The starting design is a 63-residue helical minibinder, and the model cannot say with confidence how it sits on its target, a probable inosine/xanthosine triphosphatase. All the structures and outcomes described here are computed predictions, and none comes from an experiment.

Target sequence: MPIITVASQNPVKQRASLAAFQRVFPEQAFHARGIDVASGVAEQPMSQHETWQGAVNRAANARAAQPESDYWVGIEGGIEQTALGMSCFAWVQVLGRDARVGCGQTAVFFLPSEVAELVRAGLELGEADDKVFGRINSKQGNGAIGLLTDDAIDRQAYYVQAVIMALVPFKNPQLHWSSPTPAHWVE

Starting binder sequence: MTKLERFFAKSAGMSREEFQAYLREQARKHGMDVDPDATTSQMVDLTLAMRAHLAELDEEDAQ

This is the structural model for those sequences.
Amino acid sequence: MPIITVASQNPVKQRASLAAFQRVFPEQAFHARGIDVASGVAEQPMSQHETWQGAVNRAANARAAQPESDYWVGIEGGIEQTALGMSCFAWVQVLGRDARVGCGQTAVFFLPSEVAELVRAGLELGEADDKVFGRINSKQGNGAIGLLTDDAIDRQAYYVQAVIMALVPFKNPQLHWSSPTPAHWVE
Amino acid sequence: MTKLERFFAKSAGMSREEFQAYLREQARKHGMDVDPDATTSQMVDLTLAMRAHLAELDEEDAQ
């Protein structure tokens, strides 16, 4: 049974990764586990590039820590101020045992001003969400997306989409992607 | 546009550093004291106080 090592102890990210793999490869059984590793970026990434770099770093660090796995998954959430508002998204990097790399992003949505303003005041997104939405009435860790959509899409489903996107090269081994190896793979 | 809506619109494109400077300026204009060395928690409290203040002014204008 292939082992998926997710670069997070967050159960939502682990379940989302497992669900995405099962959906893309329904003929296989997988085992997912989490590990705590550094992202190498700020705790609250504030740009597309920084968020992507965090996902890349997490996948690479998970591979360095657990080299016996079959797959390594880095998921990094981030935000970016744009002309349309404060965007919210997550990046996913999937590494395979044969150095295959896949990368994907969630759909982007925009935060309400009440949340974005608290982030600008210095809070991380989760803290700002808690302040605005009164987390006492929500205990599922659904994040802003689940709360803002009344679970039309919850945080797990939101991540599943991005992991599926990152699995596209793995589902299509006969096709070629311009996916460079990490420039400085830590030995 | 309400005062609160204008505040959101003006701040929407700002970085954290720009917003905190803007917030300090707005607080001073509205007679709120701001510690030069305010912590993140104090800046958050100031943000919420400013929103409440602007909302109150908007309600008075709507009468």

Each candidate makes its changes to the running best, which at first is the starting design. Changed residues always belong to the binder, and any residue numbered above 63 belongs to the target.

The Arg51→Trp candidate is set against the running best, and its predicted binding is far superior. Where the arginine had no reliable placement, the tryptophan, in the binder's third helix, lies against Glu114, Glu117 and Leu118 of a target helix and hydrogen-bonds to Glu117. An indole plausibly suits this patch because its broad face can cover the leucine and the carbon stems of the glutamates while its NH donates to a carboxylate. This candidate becomes the running best.

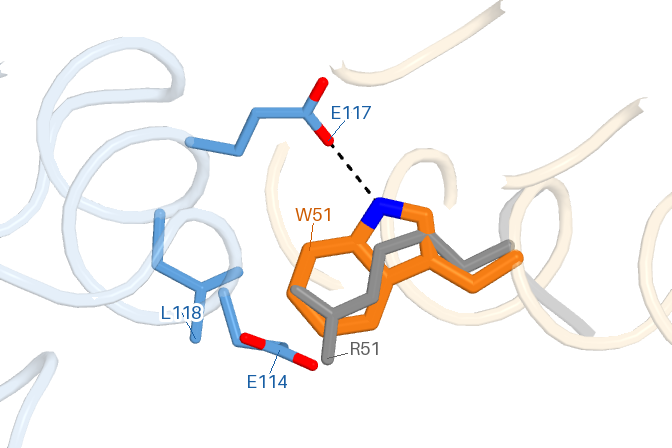
Arg51→Trp, with the old side chain in gray, the new one in orange, and target residues Glu114, Glu117 and Leu118 in blue. These views use one predicted model apiece and draw its polar contacts as dashes; the description keeps to bonds found in a majority of the models.

Arg16→His/Trp51→Phe is predicted to be highly detrimental to binding relative to the running best. Arg16, in the second helix, had hydrogen-bonded to the target backbone at Val119 and Leu123 and rested against Arg120 and Gly122; now the binder has no dependable position. Histidine lacks arginine's reach and phenylalanine lacks the indole NH, so either change could be responsible. Neither is kept.

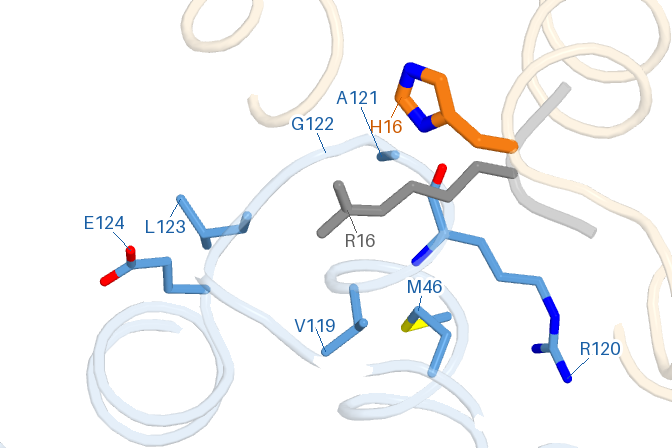
Arg16→His beside the target stretch from Val119 to Glu124.

Thr40→Ile/Trp51→Gln is computed to bind more loosely than the running best. In the third helix, Ile40 touches target Gly122 just as threonine did. Gln51 keeps the hydrogen bond to Glu117 but gives up the ring's packing. Binder Thr47 gains contact with Glu117, while binder Gln20 loses its bond to the Arg120 backbone. Hydrogen bonding alone may be insufficient at position 51, although the accompanying change clouds that inference. The pair is dropped.

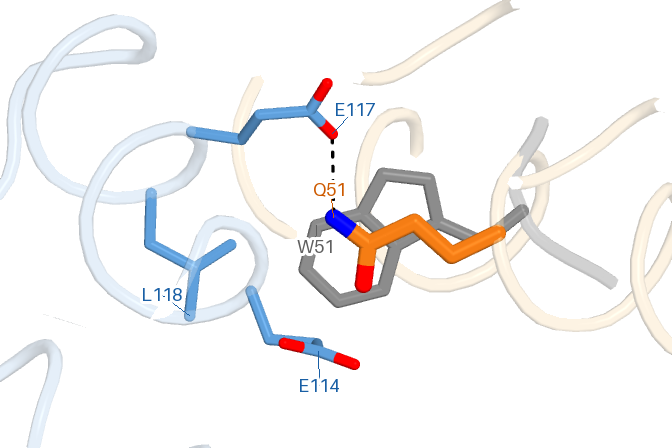
Trp51→Gln with target Glu114, Glu117 and Leu118.

The model suggests that Trp51→Glu greatly hinders recognition of the target. The indole's packing and hydrogen bond give way to a negative charge close to target Glu117, and binder Gln20 again lets go of the Arg120 backbone. Charge repulsion probably compounds the loss of buried surface. Trp51 stays.

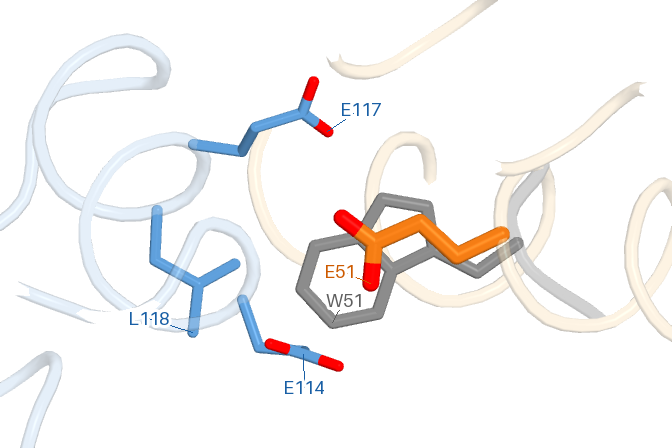
Trp51→Glu with target Glu114, Glu117 and Leu118.

Here Thr40→Gln/Trp51→Arg sharply lowers predicted binding. The running best has Thr40 on target Gly122 and Trp51 on the target helix, whereas this candidate cannot be placed reliably. Arginine might seem a natural partner for glutamates, but the starting design also carries it and is equally unsettled, which suggests that opposite charge cannot replace the indole. The part played by Gln40 is unknown, and both changes are discarded.

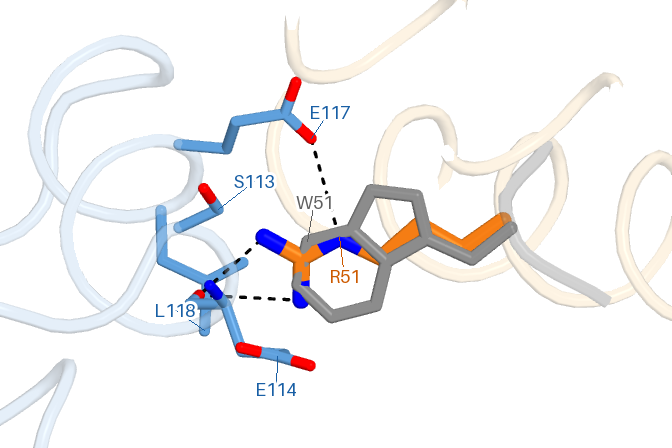
Trp51→Arg with target Ser113, Glu114, Glu117 and Leu118.

Set against the running best, the Ser11→Arg candidate shows far inferior modelled binding. In the first helix, serine's hydrogen bond to target Glu117 becomes a salt bridge. Binder Met43 gains packing against Ala121, but binder Phe7 loses its contact with Glu117. The contacts do not readily explain so large a drop; perhaps the long side chain disturbs the groups gathered around that glutamate. Ser11 is retained.

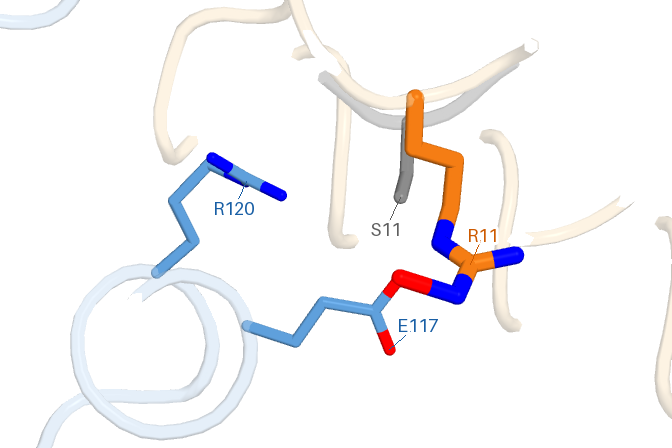
Ser11→Arg with target Glu117 and Arg120.

Arg16→Glu/Thr40→Ile is expected to be detrimental to binding. Glu16 still leans on target Arg120, but it loses the contact with Gly122 and the hydrogen bonds to the Val119 and Leu123 backbone. Ile40 preserves threonine's contact with Gly122. A carboxylate cannot donate to backbone carbonyls, which offers a likely explanation, though a cost from Ile40 cannot be excluded. The running best is unchanged.

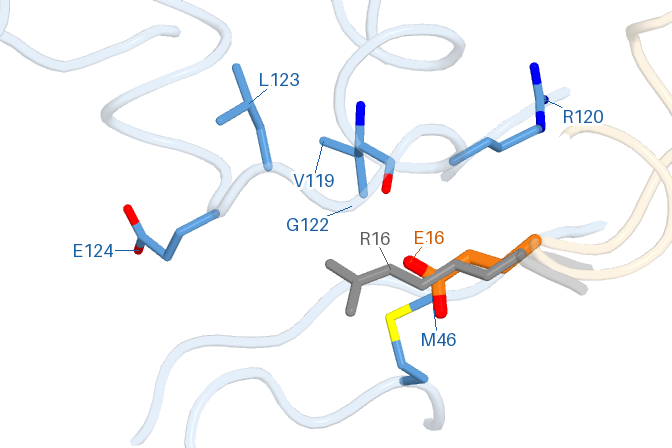
Arg16→Glu with target residues including Val119, Arg120, Gly122 and Leu123.

Ala12→Gly/Met43→Arg is predicted to bind more tightly than the running best. Ala12, in the first helix, only grazed target Gln81 and Arg120, whereas the glycine backbone hydrogen-bonds to both. In the third helix, Met43's marginal contact with Ala121 becomes a hydrogen bond from arginine to that residue's backbone, while binder Gln20 loses its own bond there. Removing a methyl group may let the main chain approach, and arginine supplies a donor that methionine lacks. The credit cannot be divided, and both changes are carried forward.

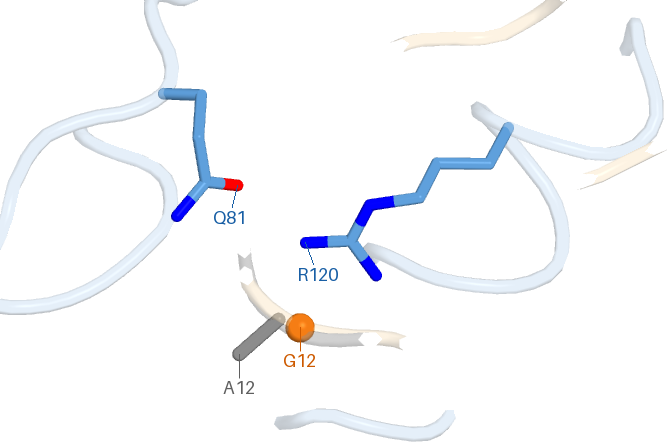
Ala12→Gly with target Gln81 and Arg120.

The model suggests that Phe8→Tyr/Arg16→Pro severely hinders recognition. In the running best, Phe8 of the first helix lies across target Ser113, Glu114 and Glu117, and Arg16 bonds to the target backbone. The candidate finds no convincing arrangement. Proline removes arginine's donors and constrains the main chain, while tyrosine's hydroxyl may be hard to accommodate. Neither change is adopted.

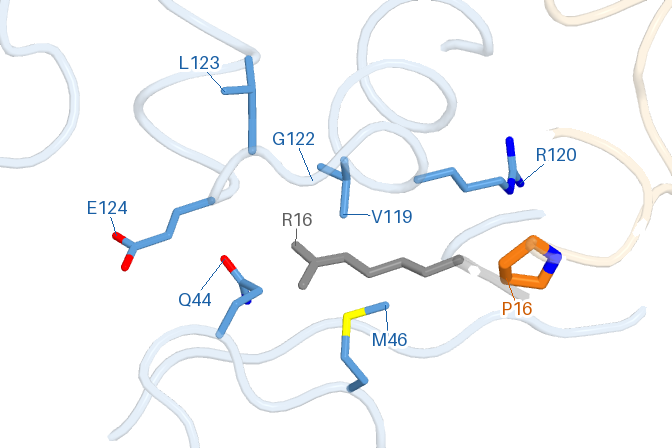
Arg16→Pro, laid onto the earlier design's pose, with target residues including Val119, Arg120, Gly122 and Leu123.

Here Met14→Ile/Gln20→Asn greatly lowers computed binding. Met14, in the loop after the first helix, had bonded through its backbone to target Arg120, and Gln20, in the second helix, had reached the backbone of the same residue. With the changes, the binder's placement is uncertain. A branched isoleucine could reshape the loop, or the shorter asparagine could fall out of reach. Both are set aside.

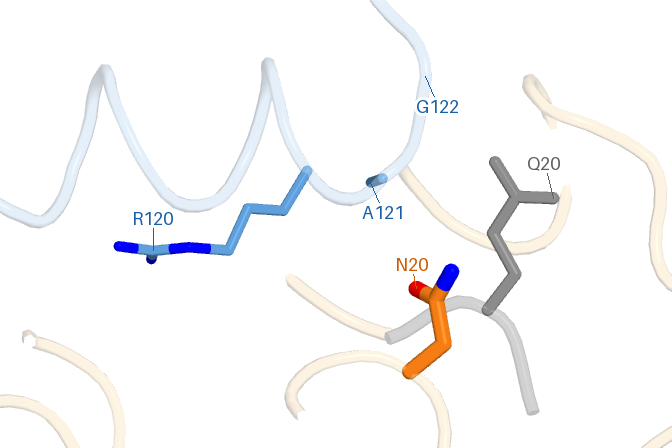
Gln20→Asn with target Arg120, Ala121 and Gly122.

The Ser11→Asp/Gln20→Arg candidate is compared with the running best, and its predicted binding is far inferior. Ser11 had bonded to target Glu117 and Gln20 to the Arg120 backbone, but no trustworthy complex emerges for their replacements. In the earlier arrangement, aspartate would sit near a glutamate and arginine near another arginine, so repulsion is plausible at either site. The running best stands.

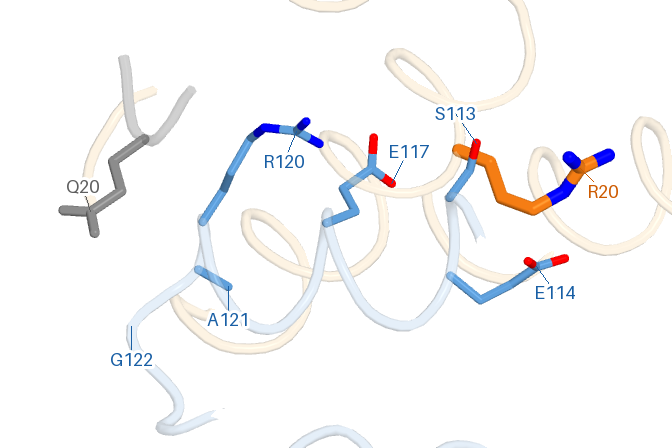
Gln20→Arg, laid onto the earlier design's pose, with target residues including Glu117, Arg120 and Ala121.

Thr47→Val is expected to be beneficial for binding. This third-helix threonine touched both Glu117 and Leu118 of the target, whereas valine touches only Leu118. Exchanging a hydroxyl for a methyl preserves the branched shape and probably gives the leucine a better nonpolar partner, so the match of a contact may matter more than its extent. Val47 joins the running best.

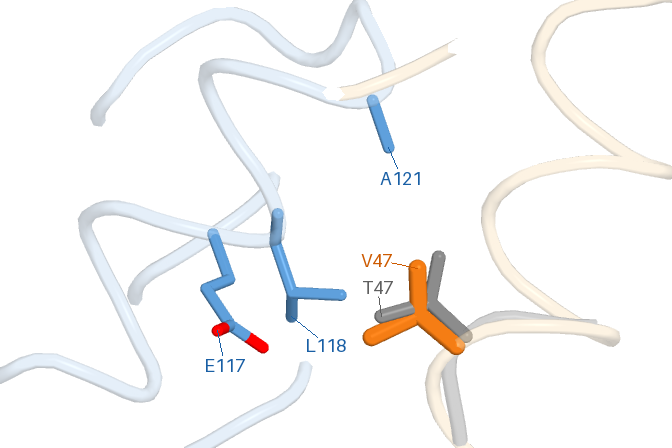
Thr47→Val with target Glu117, Leu118 and Ala121.

Phe8→His/Ser15→Gln is modelled as binding more tightly than the running best. His8 stays against target Ser113 and trades phenylalanine's packing with Glu114 and Glu117 for a hydrogen bond to Glu117. In the binder loop, Ser15 scarcely reached Arg120, whereas Gln15 rests on target Gln81 and bonds to its backbone.

The neighbors rearrange too. The binder backbone gains bonds from Ser11 to Arg120 and from Met14 to Gln81, while Gly12 loses its bond to Arg120, and Arg16 releases Gly122 and the Leu123 backbone. Better polar matching at either changed position could account for the gain, and both changes are carried forward.

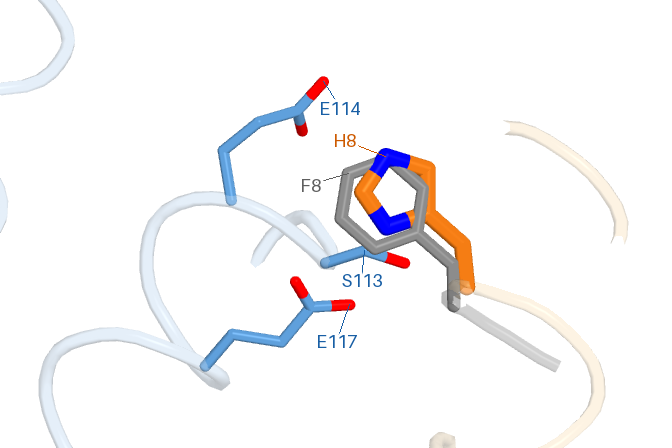
Phe8→His with target Ser113, Glu114 and Glu117.

The model suggests that Phe7→Ser/Phe19→Leu strongly hinders recognition. Phe7 in the first helix and Phe19 in the second both pressed against target Glu117, with Phe19 also meeting Arg120. Without these rings the binder has no well-defined position. The smaller side chains may leave gaps at the interface or between the binder's own helices, although their separate effects are unknown. Both phenylalanines stay.

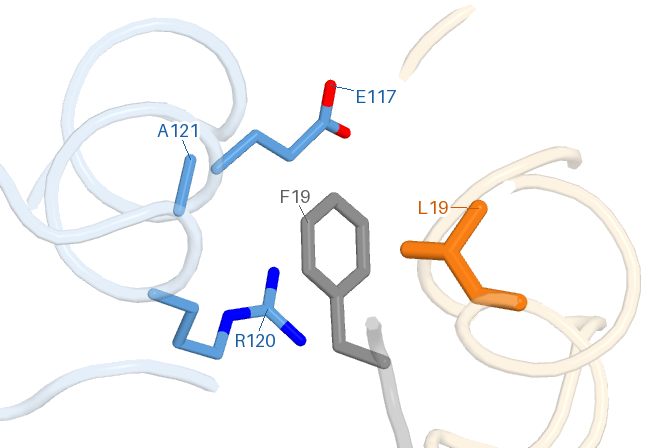
Phe19→Leu, laid onto the earlier design's pose, with target Glu117, Arg120 and Ala121.

Here His8→Gln lowers predicted binding. Glutamine maintains the contact with target Ser113 but loses the hydrogen bond to Glu117. Because the change is made alone, it supports the idea that this bond is useful, perhaps because a rigid ring presents its donor better than a flexible amide does. His8 is retained.

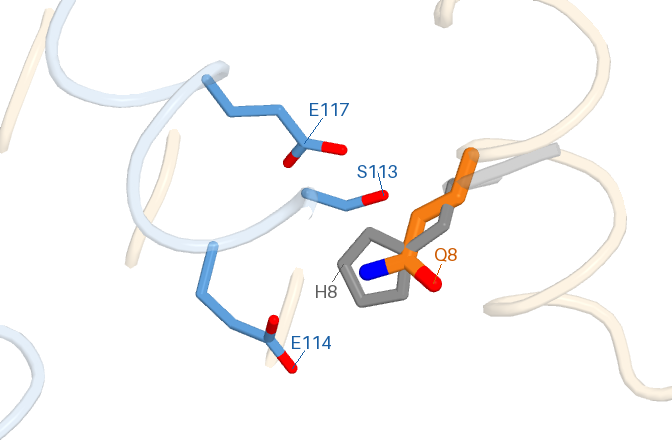
His8→Gln with target Ser113, Glu114 and Glu117.

Set against the running best, the Val44→Phe/Leu48→Phe candidate has far inferior computed binding. In the third helix, Phe44 keeps valine's contacts with target Leu123 and Lys131 and adds Leu118. Leu48 had brushed Leu118 and Lys131, while Phe48 makes no consistent contact with the target. These differences leave the size of the loss unexplained, though bulky rings a helical turn apart may crowd each other. The pair is rejected.

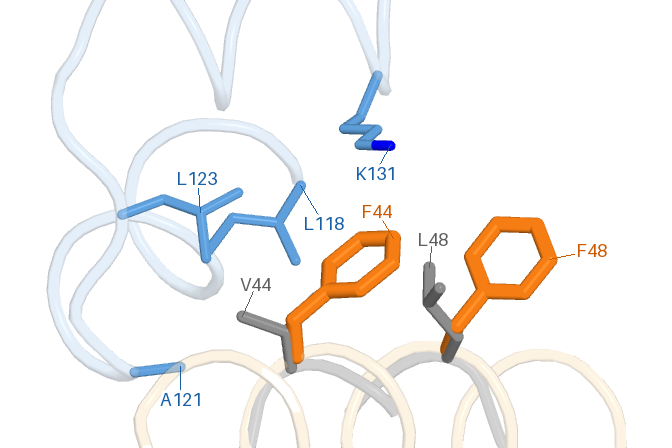
Val44→Phe/Leu48→Phe with target Leu118, Ala121, Leu123 and Lys131.

Phe7→Ser/Gly12→Tyr is predicted to be highly detrimental to binding. Phe7 had covered part of target Glu117 and the Gly12 backbone had bonded to Gln81, but the candidate cannot be positioned with any assurance. Tyrosine may obstruct the close approach that glycine permits. Since both candidates carrying Ser7 fare badly, the loss of Phe7 is also suspect, though it is never tested alone. Neither change is kept.

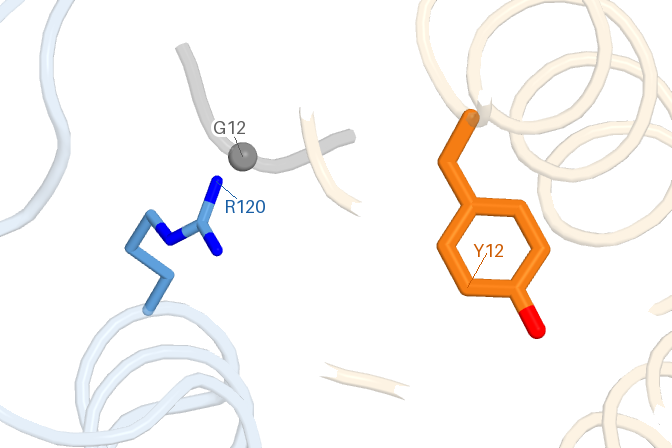
Gly12→Tyr, laid onto the earlier design's pose, with target Arg120.

The best design overall therefore carries Phe8→His/Ala12→Gly/Ser15→Gln/Met43→Arg/Thr47→Val/Arg51→Trp. It is predicted to bind far better than the starting design, and its interface is modelled with confidence.

Final binder sequence: MTKLERFHAKSGGMQREEFQAYLREQARKHGMDVDPDATTSQRVDLVLAMWAHLAELDEEDAQ

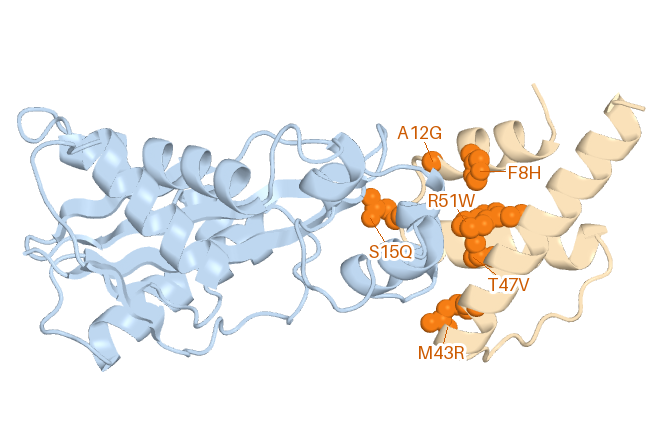
The whole final complex, with the target in pale blue, the binder in pale orange, and side chains that differ from the start as orange spheres.

Against this target, the predictions favor a binder that surrounds Glu117 with rings and well-placed hydrogen-bond donors. The clearest case is binder Trp51, which covers Glu114 and Leu118 while bonding to Glu117. His8 also bonds to that glutamate, and Phe7 and Phe19 lie against it. Along the third helix, compact side chains are favored: valine at 47 for target Leu118 and, on evidence from paired changes only, valine at 44 for Leu123 and Lys131 and threonine at 40 for Gly122.

The predictions also favor long donors for the target's exposed backbone, with binder Arg16 reaching Val119, Gln20 reaching Arg120, and Arg43 reaching Ala121. Small residues at 11 and 12 appear to suit the segment where the binder's main chain, including that of Met14, meets Gln81 and Arg120, and Gln15 adds its own hold on Gln81. Most of these preferences likewise rest on paired changes.

The changes most clearly disfavored are an acid at 51, arginine at 11 and glutamine in place of His8. With less certainty, the predictions also argue against other replacements for Trp51 or Arg16, an acid at 11, a shorter or positively charged residue at 20, removing the rings at 7 and 19, and adding aromatic bulk at 12, 44 or 48.